Mutating a nanobody against a DUF6795 domain-containing protein

Our starting design is a 113-residue nanobody, modelled against strands, loops and a helical stretch of a DUF6795 domain-containing protein from Pirellulaceae.

The target sequence: MSNYARSMTFLWLLVPLSLAFTGCGGNDSGLYQVKGRLTHQGEPIAGMMIFFVPENTGEHPESYATTDDEGHFEMKVVSTPGVAPGKHTVYVQDPAAVQGGKTSTAKSYLAVLKKYGSEKKSTFTITVEEDMPDLELKLD

The starting nanobody: DVQLQASGGGSVQAGGSLRLSCVASQNIFEIPMLGWYRQVPGSQRERVALILGQFIFYAGSVEGRFTISRDNAKNSIYLQMNNLKPEDSAVYYCRAQLLGVYWGQGTQVTVSS

Co-folded model of the target and the binder:
Amino acid sequence: MSNYARSMTFLWLLVPLSLAFTGCGGNDSGLYQVKGRLTHQGEPIAGMMIFFVPENTGEHPESYATTDDEGHFEMKVVSTPGVAPGKHTVYVQDPAAVQGGKTSTAKSYLAVLKKYGSEKKSTFTITVEEDMPDLELKLD
Amino acid sequence: DVQLQASGGGSVQAGGSLRLSCVASQNIFEIPMLGWYRQVPGSQRERVALILGQFIFYAGSVEGRFTISRDNAKNSIYLQMNNLKPEDSAVYYCRAQLLGVYWGQGTQVTVSS
């Protein structure tokens, strides 16, 4: 009898902090921010496309990003920042090659492509269960 | 909600060609991520080809033999499959991704040796 009332009261005491998390975007909740830098043996990797492919679920979207000149990225689903929760396989692609541009000749760039350059080759996984605003994505 | 209808499957001899079509219920111009997947019984679906904005990606096993394309006027994407091999036999699915994920019903491709 009183246990439900106590639980409801306790929940209301926490609501001010919880409401801070619910105000933005409405129904796009369930994506976690994932921002960071892509490295290989400590070296940043620029101009590489990253894919996070959710484990065995046709219901969750894939996320992608392209690293900037310093190797920084923010994962997104289309134009919406974020990654669906759960385990993901991480792989990379060279966007310059598929656009008819010139592939980087940097050894670290080529090493990452060789090892992680397709979903089938990559054994790297990451589990997303909260925001990751400073992820160092180490693809060694 | 996006409805997708795949067609164009069939049986061919190794070395043959097929063209798959997938028609969407809404304007595909607004769908930035479109692809073809395939599934052999007992396995997970594997991505065969992907259109992501201006980028096109292929699985290594089909690169040089398959071509994905889109026709926004017909709300369709296509998969041209040339030099088919027995290992290409599978049920093929088209997929659209916005924030949600949408699949077409499969179309069977059978390649005999």

All the structures and binding effects here are computed, and none is measured. Residues are numbered sequentially along each chain, not by an antibody scheme.

The nanobody's CDR2 lays L50, L52, F55 and F57 over a largely hydrophobic target patch that includes M49, F51, Y64 and V98. Framework residues Y37 and R47 engage the target's E62, while CDR3 lies along the target loops carrying P61 and V77. Each variant is compared with the parent sequence, meaning the best design so far.

1. Can you tell me whether F55Y with F57E improves or worsens binding? The pair is predicted to improve it, and this variant becomes the parent sequence. In CDR2, F55 packs on the target's M49, P95, V98 and Q99, and F57 on M49, F51, Q93 and V98. After the mutations, Y55 takes over the partners of F57, while E57 packs against and hydrogen-bonds to target Y91. Elsewhere, binder M33 reaches target Y64, binder E46 forms a salt bridge with target K120, and binder R95 hydrogen-bonds to the backbone of target H60. The nanobody seems to resettle with a single ring covering that spot, though neither mutation can claim the gain alone.

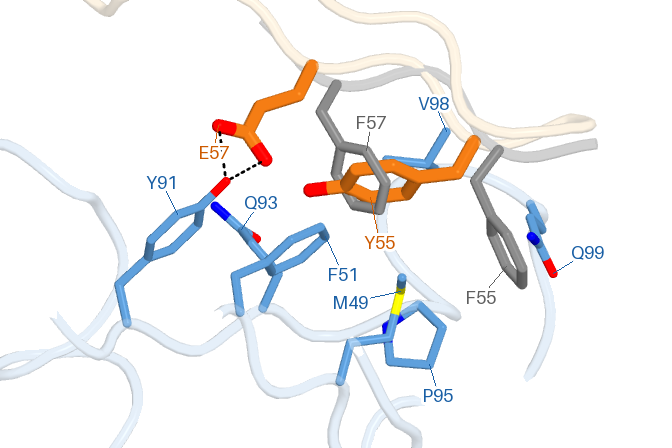
F55Y and F57E, with old side chains gray and new ones orange, among blue target residues including M49, F51, Y91 and V98. Throughout, dashed lines are the polar contacts of just the one model drawn; only those that persist from model to model count as bonds in the text.

2. How does Y55F with E57G compare with the parent sequence? It probably underperforms by a wide margin. The variant cannot be placed reliably on the target, so we must reason from what is removed: the hydroxyl of Y55, and the whole side chain that meets target Y91. Glycine may also loosen the CDR2 backbone. We cannot separate these effects.

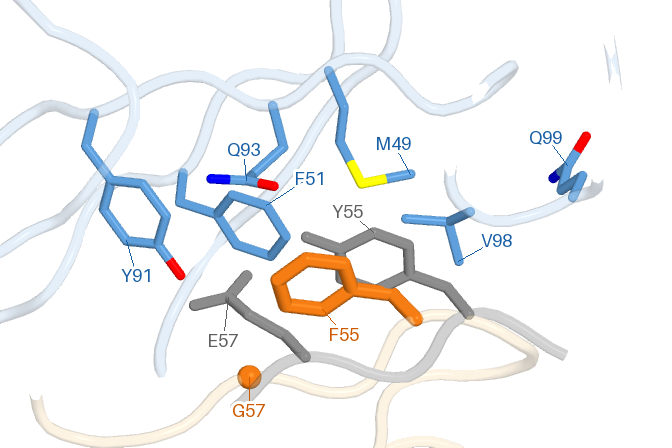
Y55F and E57G, shown with target M49, F51, Y91, Q93 and V98.

3. Does I56N affect how the nanobody binds? It seems to: predicted binding weakens sharply. Both isoleucine and asparagine at this CDR2 position only graze target V98, so the contacts do not explain the loss. Perhaps a hydrophobic side chain here helps hold its neighbours, Y55 and E57, in position.

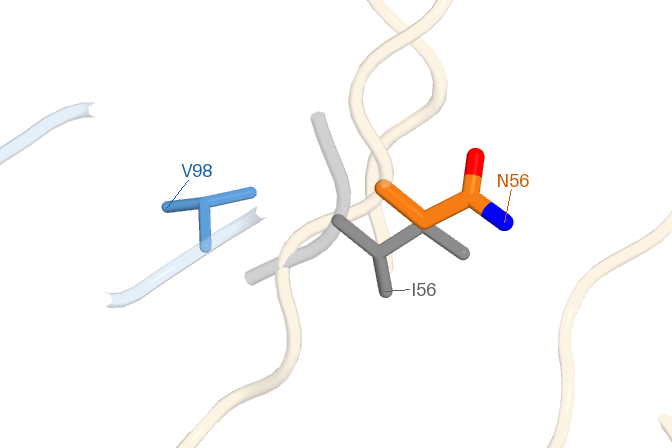
I56N beside target V98.

4. What does L52Y do to binding? It severely compromises it, according to the prediction. L52 in CDR2 rests against the target's F51 and Y64, and with tyrosine no dependable binding arrangement emerges. Adding a ring beside other rings can sound attractive, but tyrosine is longer and more rigid than leucine, and there may be no room for it.

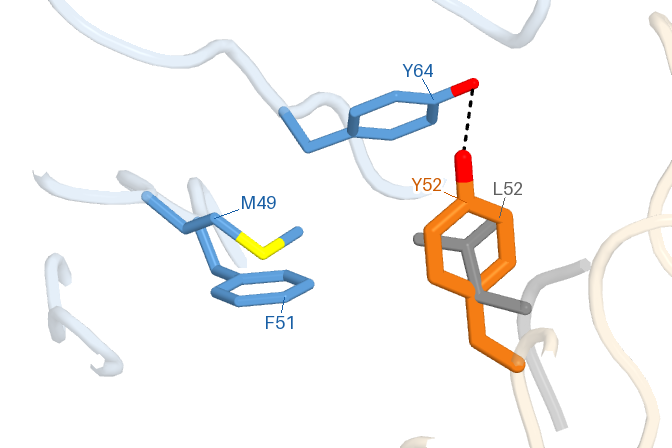
L52Y with target M49, F51 and Y64.

5. Does I56H with V101D leave binding unchanged? No, predicted binding goes down steeply. In the parent sequence, I56 brushes target V98, and V101 in CDR3 packs against target H60 and P61. The variant has no convincing placement. Aspartate would bring a charge to a snug contact, where shedding its water is costly, but histidine at 56 may share the blame.

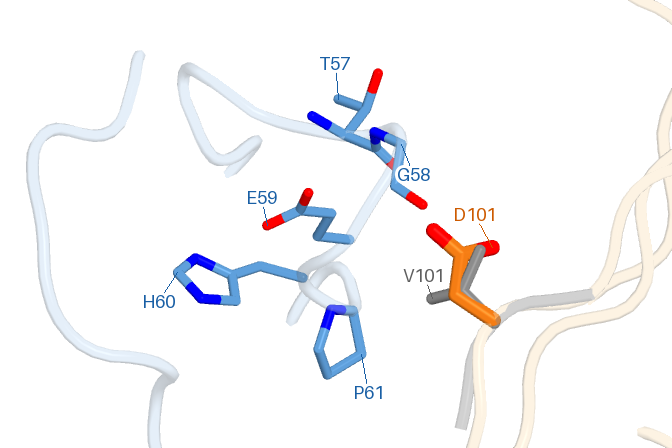
V101D, with the variant laid onto the earlier design's pose, beside target residues T57 through P61.

6. Does Y55L improve or worsen binding? It is predicted to worsen it greatly. Y55 spreads across the target's M49, F51, Q93 and V98, whereas leucine leaves the nanobody's position uncertain. Hydrophobic character alone is apparently not enough. The patch may need the broad, flat face of tyrosine, its hydroxyl, or both.

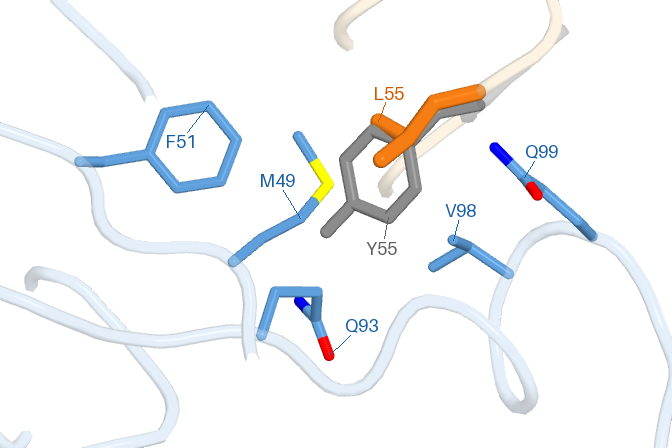
Y55L with target M49, F51, Q93, V98 and Q99.

7. How would you rate Y55F with V101I against the parent sequence? It probably falls far short. Both mutations look conservative: one takes a hydroxyl from the ring lying on target M49 and F51, and the other adds a carbon beside target H60 and P61. Yet no trustworthy complex results. Either could be responsible, and remember that the starting design does form a modelled interface with F55, although alongside F57.

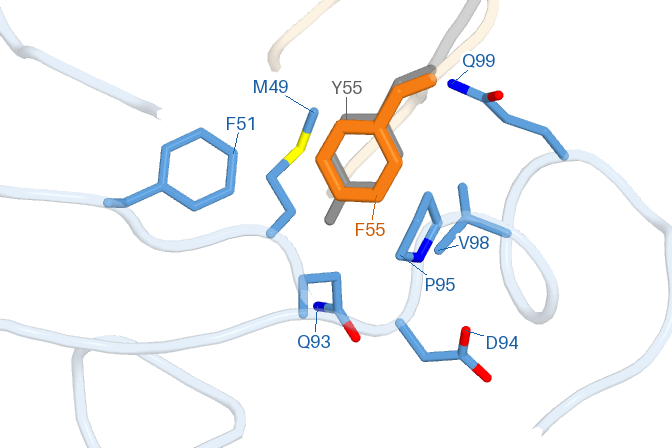
Y55F among target residues including M49, F51, Q93 and V98.

8. Can you tell me whether Y55M affects binding? It seems to: computed binding becomes much weaker. Methionine is long and flexible enough that we might expect it to mould itself to target M49, F51 and V98, but the variant finds no clear seat. Taken with leucine, this suggests that a nonaromatic side chain is a poor substitute for Y55.

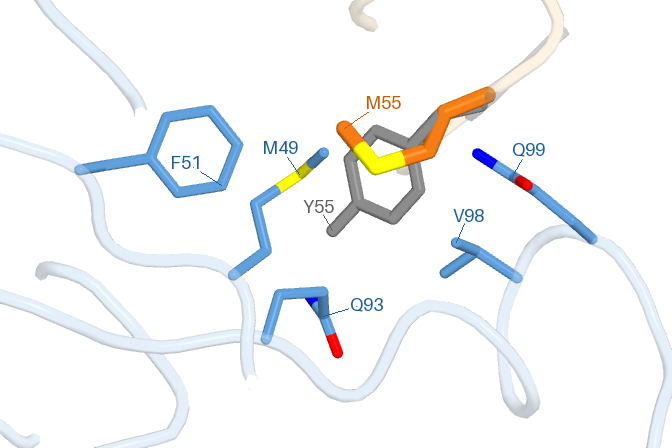
Y55M with target M49, F51, Q93, V98 and Q99.

9. What becomes of binding with V101T? It is predicted to be badly compromised. Threonine has nearly the shape of valine, with a hydroxyl in place of a methyl, yet the packing on target H60 and P61 gives way to an ill-defined complex. Because this mutation comes alone, it is our cleanest reason to infer that position 101 needs a nonpolar surface against those rings.

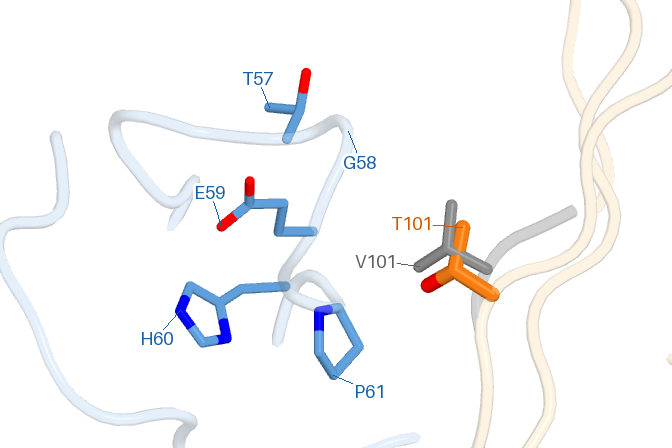
V101T beside target T57, G58, E59, H60 and P61.

10. Does P32N leave binding unchanged? Yes, predicted binding is about the same, and the parent sequence keeps its proline. P32 in CDR1 packs against target V78, while asparagine hardly reaches it. Since that contact fades at little cost, it probably contributes little to the interface.

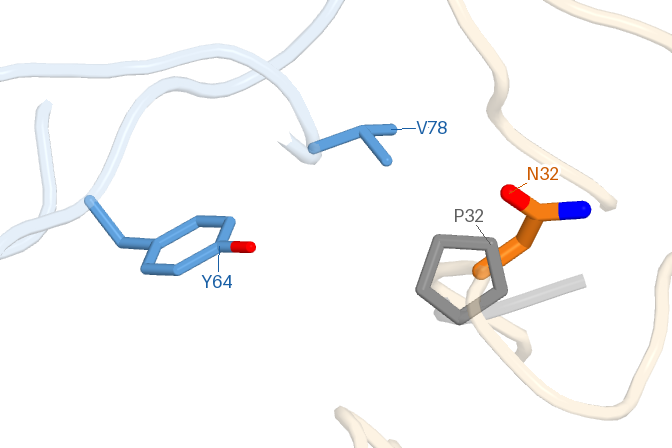
P32N with target Y64 and V78.

11. Would you say L52M with V101H improves or worsens binding? The prediction is that it worsens it drastically. The parent sequence sets L52 against target F51 and Y64, and V101 against target H60 and P61, but where the variant sits is unresolved. A larger, more polar histidine plausibly fits poorly at 101, though the more flexible methionine at 52 could also cost something.

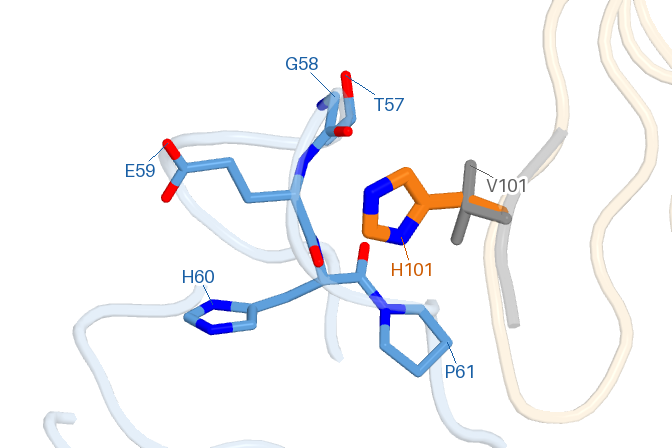
V101H beside target residues T57 through P61.

12. How does R95Y fare against the parent sequence? It probably does far worse. R95 in CDR3 hydrogen-bonds to the backbone of target T57 and H60, and with tyrosine no reliable bound arrangement remains. Arginine can donate hydrogen bonds to several backbone carbonyls at once, a job that a lone hydroxyl on a stiff ring is unlikely to manage.

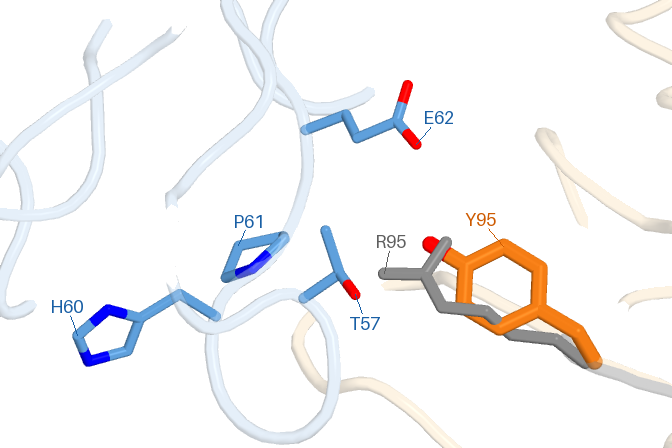
R95Y, with the variant laid onto the earlier design's pose, near target T57, H60, P61 and E62.

13. Does I56W affect how the nanobody binds? It seems to: predicted binding improves, and W56 joins the parent sequence. Where isoleucine only skims target V98, the larger tryptophan packs against it. Extra nonpolar surface reaching the target's helix is a likely reason, and it fits the poor showing of the small, polar asparagine here.

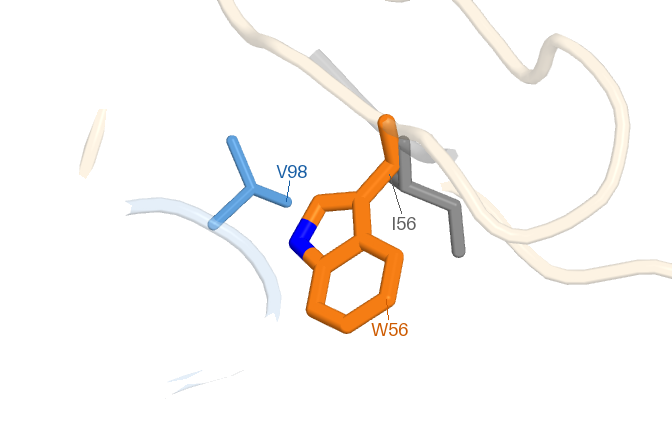
I56W beside target V98.

14. What does Q54D do to binding? It is predicted to strengthen it, and we carry D54 forward. In the parent sequence, Q54 in CDR2 has only slight contact with target Q99, whereas D54 makes a backbone hydrogen bond with it. Meanwhile, binder W56 loses its packing on target V98. The shorter aspartate may favor a turn that sits better against the helix. No salt bridge appears, so we have no direct reason to credit its charge.

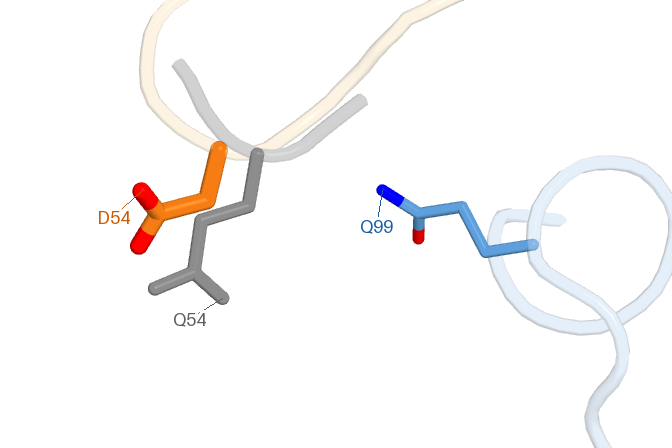
Q54D beside target Q99.

15. Does L34V with L98S leave binding unchanged? No, predicted binding goes up, and both mutations are kept. Position 34 in CDR1 has no lasting contact with the target before or after. Position 98 in CDR3 just brushes target P61, V77 and V78, whether it is leucine or serine. The contacts therefore do not explain the gain. A change in internal packing or loop shape is possible, but we cannot assign it to either mutation.

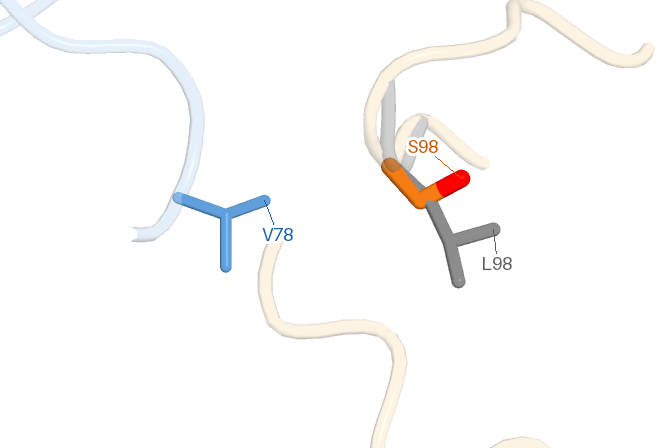
L98S beside target V78.

The best design overall carries L34V, Q54D, F55Y, I56W, F57E and L98S. It is predicted to bind far better than the starting design, and its interface is modelled with confidence.

The final nanobody: DVQLQASGGGSVQAGGSLRLSCVASQNIFEIPMVGWYRQVPGSQRERVALILGDYWEYAGSVEGRFTISRDNAKNSIYLQMNNLKPEDSAVYYCRAQSLGVYWGQGTQVTVSS

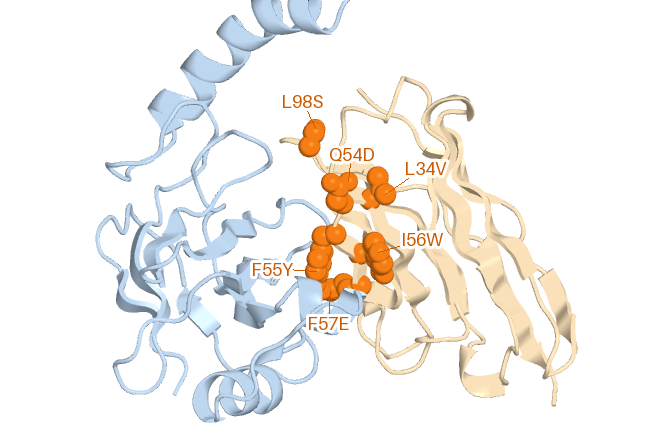
The whole final complex, with the target pale blue, the binder pale orange and the side chains that differ from the start as orange spheres.

So what does this target want from a binder? On its hydrophobic patch, the predictions favor a tyrosine at binder position 55, which in the final design covers target M49, F51, P95 and V98, and a leucine at 52 against target F51 and Y64. Around that core they favor binder E57 hydrogen-bonding to target Y91, an aspartate at 54 making a backbone hydrogen bond with target Q99, and a large hydrophobic ring at 56, which ends up packing on Q99 too.

Along the target loop from T57 to E62, they favor the binder's small, nonpolar V101 against H60 and P61, and its R95 holding the loop's backbone while forming a salt bridge with E62. Binder Y37, R47 and Q97 also engage target E62, and binder E46 pairs with target K120, although no variant tests these positions.

The predictions argue against leucine or methionine at binder position 55, tyrosine at 52 or 95, asparagine at 56, and polar side chains at 101. Position 32 looks more forgiving, and positions with little direct contact, such as 34 and 98, are still worth exploring.